Tuning a minibinder against an archaeal capsular biosynthesis protein

The target was a capsular biosynthesis protein from an archaeon, possibly just one domain of it, and the binder was a helical miniprotein of 70 residues.

Target sequence: MNKKRIIIDFDGTICGFDFPQCGPPELGVRKALLELSEMGFEIIIHSCRTGTYWKGQENLPNRRDHLWTIMELMLRHDLYYDSIMMDKNMDKPIADFYIDDRGVNYRGNWPDVVNEIRERK

Starting binder: SLLERFLKAIRQLQELAKAEGGKVGLPPATLASMADFIRDLPIDVAAVMEVVPDDQTKVAEQIKEVLRQL

Predicted complex (target, then binder):
Amino acid sequence: MNKKRIIIDFDGTICGFDFPQCGPPELGVRKALLELSEMGFEIIIHSCRTGTYWKGQENLPNRRDHLWTIMELMLRHDLYYDSIMMDKNMDKPIADFYIDDRGVNYRGNWPDVVNEIRERK
Amino acid sequence: SLLERFLKAIRQLQELAKAEGGKVGLPPATLASMADFIRDLPIDVAAVMEVVPDDQTKVAEQIKEVLRQL
């Protein structure tokens, strides 16, 4: 049986947005990640920090620096995750749920989507 | 355990370094962050040193040096 998967963003979702640094862990995130793991979900971090844009840069934070940034925050604050995705082909990863601070929840009502974006812009 | 999670993180950094050619290291600020992490948390440095592989990447060399100074 395939384990259900959650794709979760890092900056602005697990921790506050302060790129290239990190904000503090979001309130309640430790308990939430533990609870989601206990429900049986595989938790996969998918962040622009580990995207191909950062590959090969030597004088700026590169993917190695960003990868350590993610891992250090998760380990220091005892934040559970299963893996960090290295997205080399830019495909949208297949998952049962997506958690992202920039997401808009679609519940069968397109006018609601437009209204939410209008209010958030 | 924290040790197992840290070792997994180190292996992932080493694997990424190999994929990117092995010559690019971590800047001093990142190494200082790693040293602070190891110092601040109950990491068994001797155990880490024993299992850090010699994969000849710049990152691997840098990590071993950080561990030696602790």

The site centred on a target helix, with R63, R64 and D65 at one end, L67, W68, M71 and L75 along its face, and R76 at the other end. The binder met it with helices 1 and 2 and their connecting loop. All structures were predicted, and every effect reflects a model's rating of the interface rather than a measurement.

Each trial started from the incumbent, the best design up to that point, and was compared with it. Below, residues belong to the binder unless attributed to the target.

Trial 1 was L16→N + L41→Y. L16 in helix 1 had rested against target R63, R64, L67 and M86, while L41 in helix 2 only grazed target R76. The variant ranked lower. Y41 leaned on that arginine, but N16 offered just a hydrogen bond to target R64, perhaps a poor exchange for leucine's nonpolar packing.

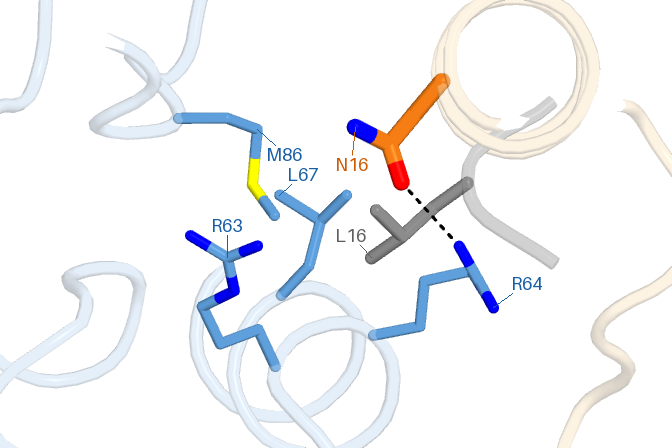
L16→N beside target R63, R64, L67 and M86, with the old side chain gray, the new one orange and target residues blue. Throughout, dashed lines are the polar contacts of just the one model drawn; the text goes by what most predictions agree on, which may be fewer bonds.

Trial 2 combined P42→G + V59→D. P42, in a loop, had no consistent target contact, and V59 in helix 4 just brushed target R64. This was a better predicted binder and became the incumbent. G42 still made no steady contact, whereas D59 lay against target R64 and formed a salt bridge. That charge pairing was the likeliest explanation, although the glycine could have contributed indirectly.

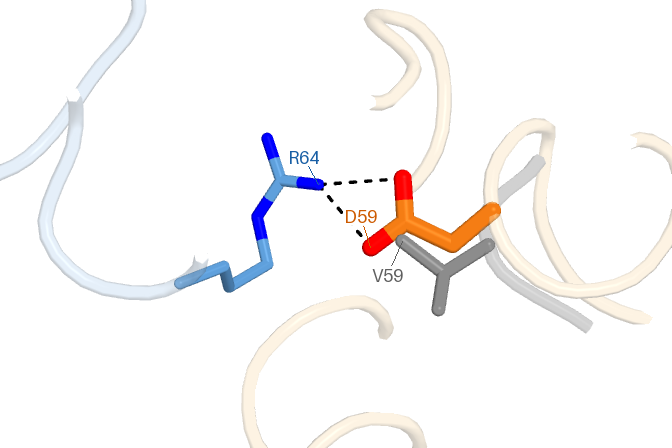
V59→D next to target R64.

Trial 3 tried L16→K + V24→L + L26→K. L16 had covered target R63, R64 and M86. In the loop, V24 touched target Q57 and hydrogen-bonded through its backbone to target R64, and L26 skimmed target R64 and D65. The variant ranked far lower, and the model could not place it reliably. Lysines near the target's arginines might have been repelled, but there were no dependable contacts to check.

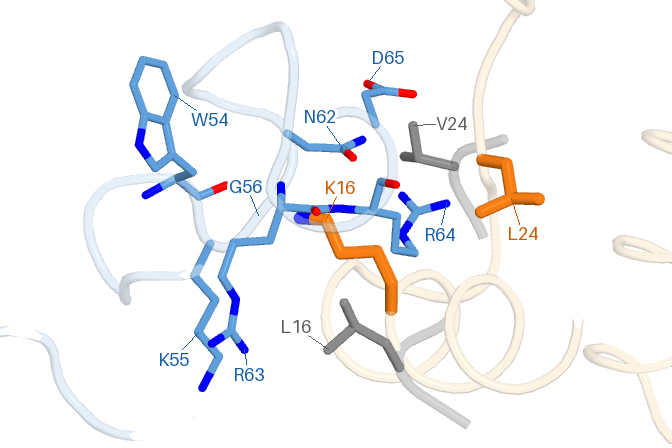
L16→K and V24→L overlaid on the incumbent's pose, near target K55, N62, R63, R64 and D65.

In trial 4 the changes were L2→M + R5→N + F37→I. In helix 1, L2 had grazed target L75, while R5 lay on it, paired with target D78 and hydrogen-bonded to the target L79 backbone. F37 in helix 2 spanned target W68, E72, L75 and R76. The modelled interaction got much weaker. M2 reached target D78, but N5 lost both polar links and I37 no longer met target L75. The shorter side chains probably left this end poorly anchored.

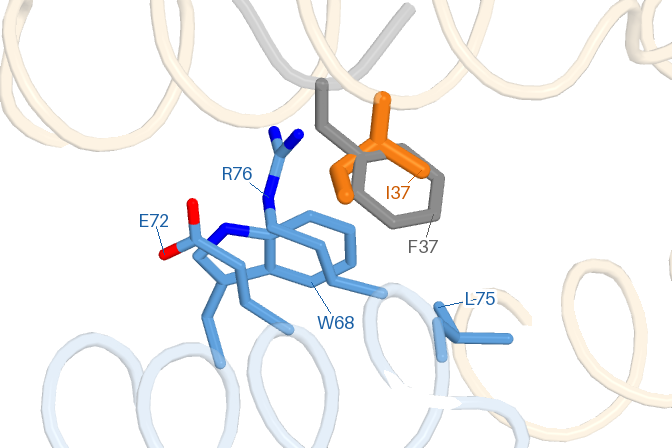
F37→I among target W68, E72, L75 and R76.

Trial 5 brought A9→V + E20→H + V24→P. In helix 1, A9 had sat on target M71 and E20 had bridged target R63 and R64, while V24 met target Q57 and R64. A far poorer predicted binder resulted. V9 added contact with target W68, H20 and P24 settled against target L60, and the loop's backbone bond survived. E20's salt bridges were gone, as was R5's, which plausibly outweighed the extra packing.

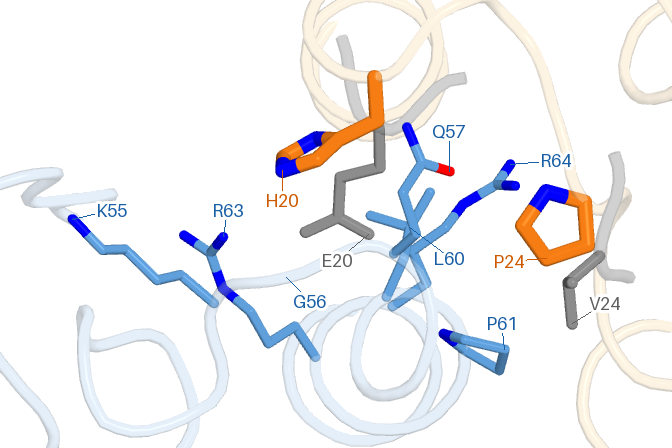
E20→H and V24→P near target Q57, L60, P61, R63 and R64.

Trial 6 paired E20→P + L41→G, replacing the partner of target R63 and R64 and a leucine at the fringe of target R76. It ranked much lower. Neither new residue held a target contact. Besides removing the salt bridges, the changes may have unsettled both helices, since proline lacks a backbone NH and glycine is very flexible.

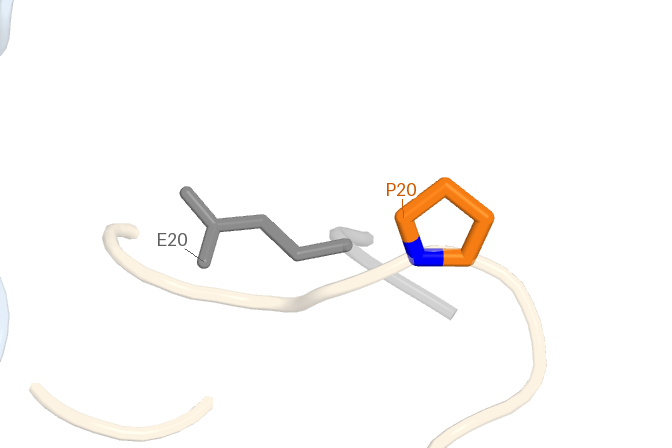
E20→P with the old binder overlaid on the new pose and no target residue close enough to draw.

Trial 7 was R5→V + L16→F. R5 had engaged target L75, D78 and L79, and L16 had lain on target R63, R64 and M86. The design was a much poorer predicted binder, with no trustworthy placement. Valine could not supply arginine's reach or charge, so that loss was one suspect, alongside the bulkier ring at position 16.

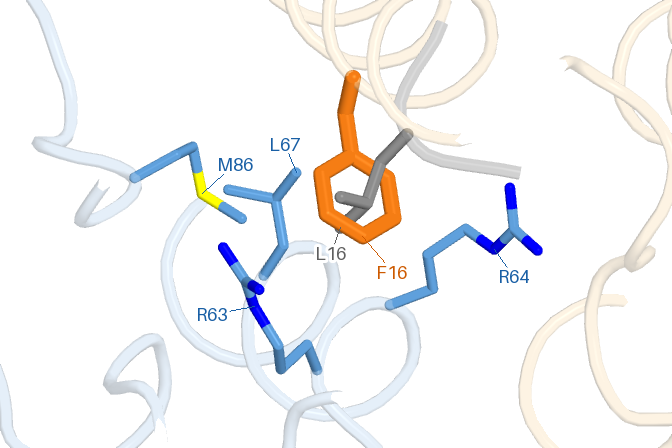
L16→F beside target R63, R64, L67 and M86.

Trial 8 used L16→F + T30→N + D59→Y. Besides L16's patch, this affected T30 in helix 2, which hydrogen-bonded to target D65 and touched target W68, and D59's bridge to target R64. The modelled interaction got weaker. F16 fitted against target R64, L67 and M86, and N30 bonded to the target D65 backbone, but Y59 hardly reached target R64. The missing bridge may have mattered. The milder drop also hinted that F16 alone did not explain trial 7.

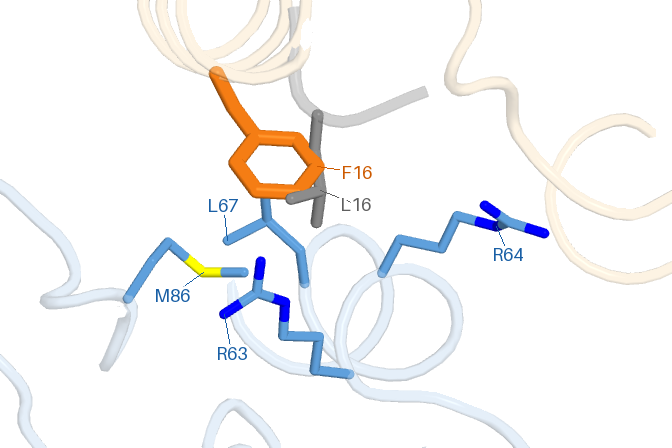
L16→F in this variant, with target R63, R64, L67 and M86.

Trial 9 introduced Q12→M + S33→F + D40→E. Q12 in helix 1 had touched target L67. In helix 2, S33 hydrogen-bonded to target W68 and D40 paired with target R76. The ranking fell a long way. M12 met target M71 and I84, and F33 spread over the patch F37 had been using, while E40 held no contact despite keeping the charge. More nonpolar bulk apparently could not make up for the lost polar links.

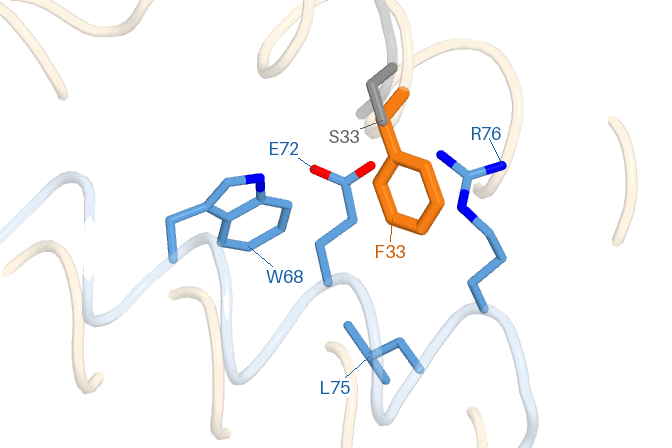
S33→F near target W68, E72, L75 and R76, with the old binder overlaid on the new pose.

Trial 10 made the changes A9→D + D59→P, where A9 had rested on target M71 and D59 had paired with target R64. The modelled interaction became far weaker. D9 gained a hydrogen bond to target Y81, but put a charge against the greasy methionine. P59 gave up the salt bridge and may have distorted helix 4. Either could have been costly.

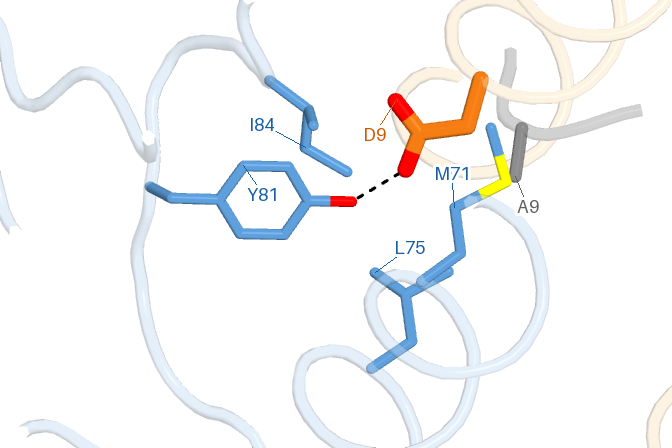
A9→D among target M71, L75, Y81 and I84.

Trial 11 tested L13→V + P27→E + F37→I. L13 in helix 1 had nestled among target R64, L67, W68 and M71, P27 in the loop touched target D65, and F37 covered target W68, E72, L75 and R76. This was a poorer predicted binder. V13 made only glancing contacts, and I37 lost target W68 and L75. E27 bonded through its backbone to target D65 but brought a like charge close. Thinner packing and repulsion were both plausible causes.

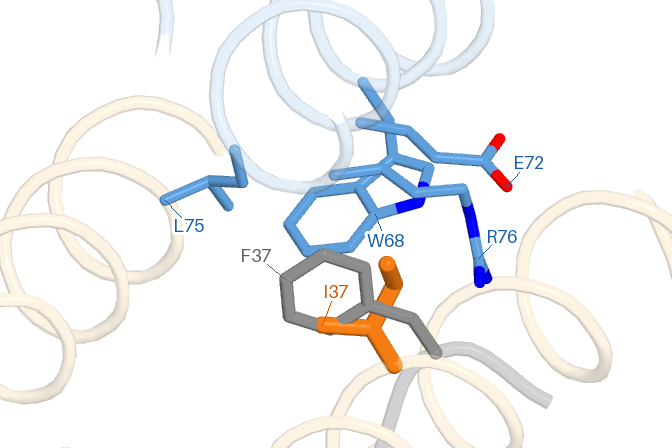
F37→I in this variant, beside target W68, E72, L75 and R76.

Trial 12 was R5→Q + A17→V + F37→W. R5 had held target L75, D78 and L79, A17 in helix 1 sat at the edge of target R64, and F37 lay across target W68, E72, L75 and R76. It ranked far below the incumbent, and its binding position was uncertain. Losing R5's charge again was a reasonable suspect, though crowding by the larger side chains could not be excluded.

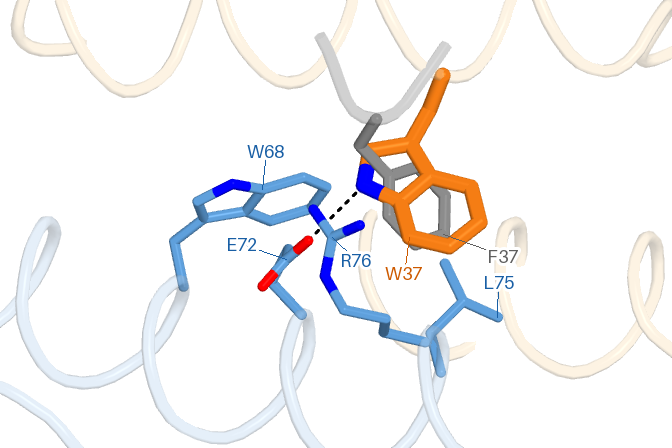
F37→W against target W68, E72, L75 and R76.

Trial 13 combined L16→K + E20→R + M34→Y. L16 and E20 had both faced target R63 and R64, and M34 in helix 2 had leaned on target W68. The outcome was a far poorer predicted binder that the model could not dock with confidence. Adding positive charges opposite the target's arginines, while removing their acidic partner, probably caused repulsion. The tyrosine's share was unknown.

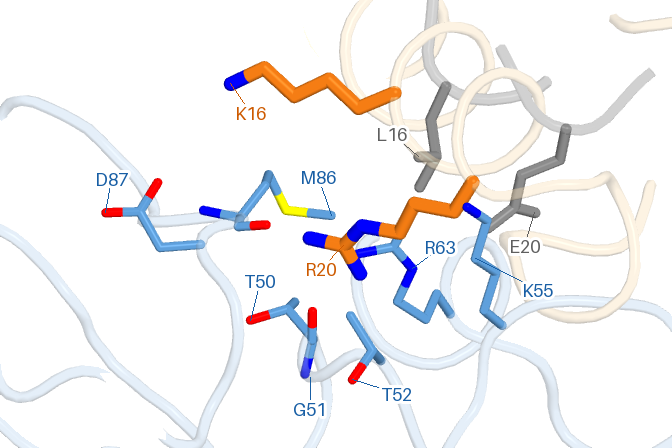
E20→R and L16→K overlaid on the incumbent's pose, near target K55, R63, M86 and D87.

Trial 14 tried Q12→F + L41→D, at positions that had touched target L67 and skimmed target R76, respectively. The modelled interaction weakened sharply. F12 contacted target L67, M71 and M86, and D41 bridged to target R76, but D40 lost its own bridge there. The new acid seemed merely to take over from its neighbour, and the contacts did not really explain so large a drop.

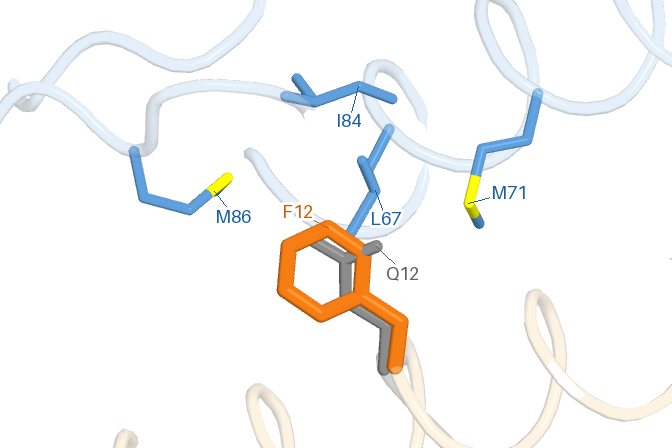
Q12→F among target L67, M71, I84 and M86.

Trial 15 involved L26→H + P27→S + L41→K. L26 had lightly touched target R64 and D65, P27 had rested on target D65, and L41 had grazed target R76. The design ranked higher and became the incumbent. H26 lay on target R64 and hydrogen-bonded to target D65, as did the S27 backbone, an option proline lacked. The G25 backbone bonded to target N62, while V24's bond was lost. K41 lay along target R76 despite their like charges. A better polar fit in the loop seemed likely, but no change was tested alone.

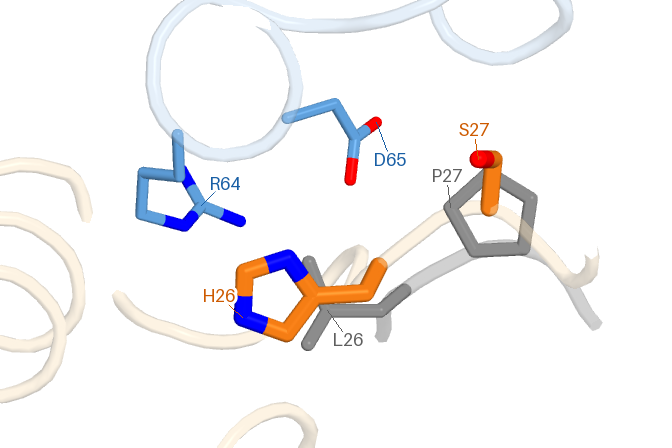
L26→H and P27→S beside target R64 and D65.

Trial 16 applied R5→L + S33→A + M34→V. R5 had engaged target L75, D78 and L79, while S33 bonded to target W68 and M34 rested on it. The variant ranked much lower. L5 and V34 kept nonpolar contacts, but the polar links of R5 and S33 disappeared, and K41 stayed near target R76 without packing against it. Packing alone at position 5 appeared insufficient.

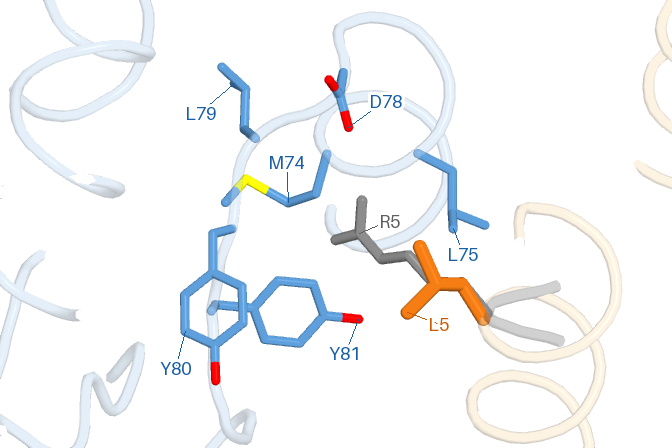
R5→L near target M74, L75, D78, L79, Y80 and Y81.

Trial 17 was L2→K + S27→T + D59→N. L2 now lay on target L75, the S27 backbone bonded to target D65, and D59 paired with target R64. The modelled interaction got far weaker. T27 kept the backbone bond and added contact with target L60, but K2 lost touch with the target and N59 scarcely met target R64. Since asparagine is nearly aspartate's shape, this suggested that the charge mattered, though losing L2 could also have hurt.

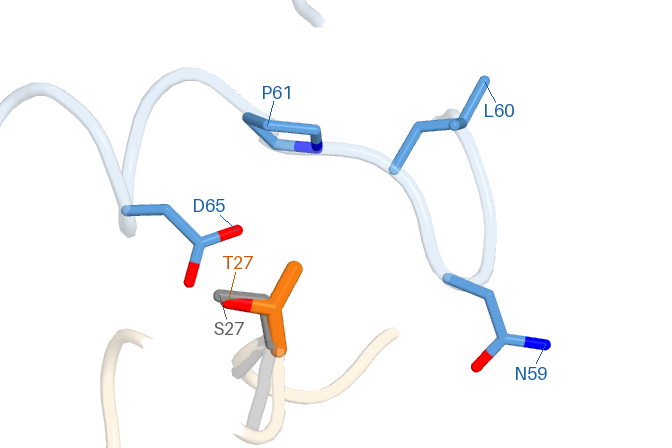
S27→T near target N59, L60, P61 and D65.

Trial 18 paired A9→H + D59→L, replacing the small residue on target M71 and the acid on target R64. It was a much poorer predicted binder. H9 reached target M71, L75 and Y81, hydrogen-bonding to the tyrosine, but L13 came off target W68. L59 still lay against target R64, without a salt bridge. Crowding at position 9 and the missing charge were both plausible reasons.

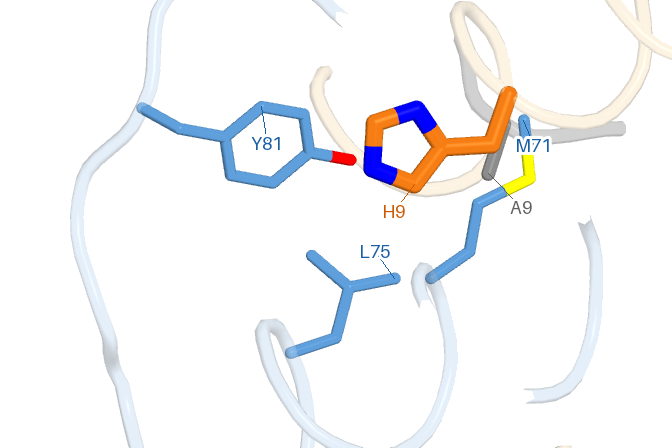
A9→H among target M71, L75 and Y81.

The best design came from trial 15 and carried L26→H + P27→S + L41→K + P42→G + V59→D. It ranked far higher than the starting binder, with a confidently predicted interface.

Final binder: SLLERFLKAIRQLQELAKAEGGKVGHSPATLASMADFIRDKGIDVAAVMEVVPDDQTKDAEQIKEVLRQL

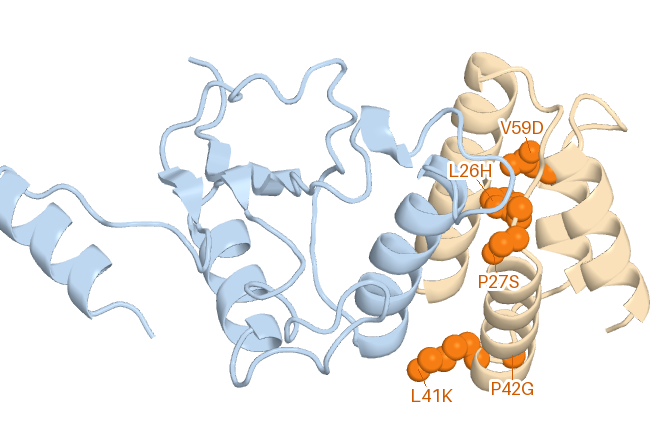
The whole final complex, with the target pale blue, the binder pale orange and side chains that differ from the start as orange spheres.

Every trial changed several residues, so the lessons for single positions remained inferences. The predictions favored matched charges at both ends of the site: E20 and D59 facing the target's R63/R64 pair, R5 reaching target D78 and L79, and D40 meeting target R76. Every variant that gave up R5, E20 or D59 ranked lower.

Between those ends, they favored closely fitted nonpolar side chains: a small A9 on target M71, L13 and L16 along the stretch from target R64 to W68, M34 on target W68, and F37 spanning target W68 to R76. Polar groups suited the rim, with H26, the S27 backbone and T30 bonding to target D65, and S33 to target W68.

The things to avoid, by these predictions, were positive charges at positions 16 and 20, an acid beside target D65, proline or glycine within the helices, and extra bulk at positions 9, 12 and 33. Added contacts repeatedly failed to rescue designs that had lost a salt bridge.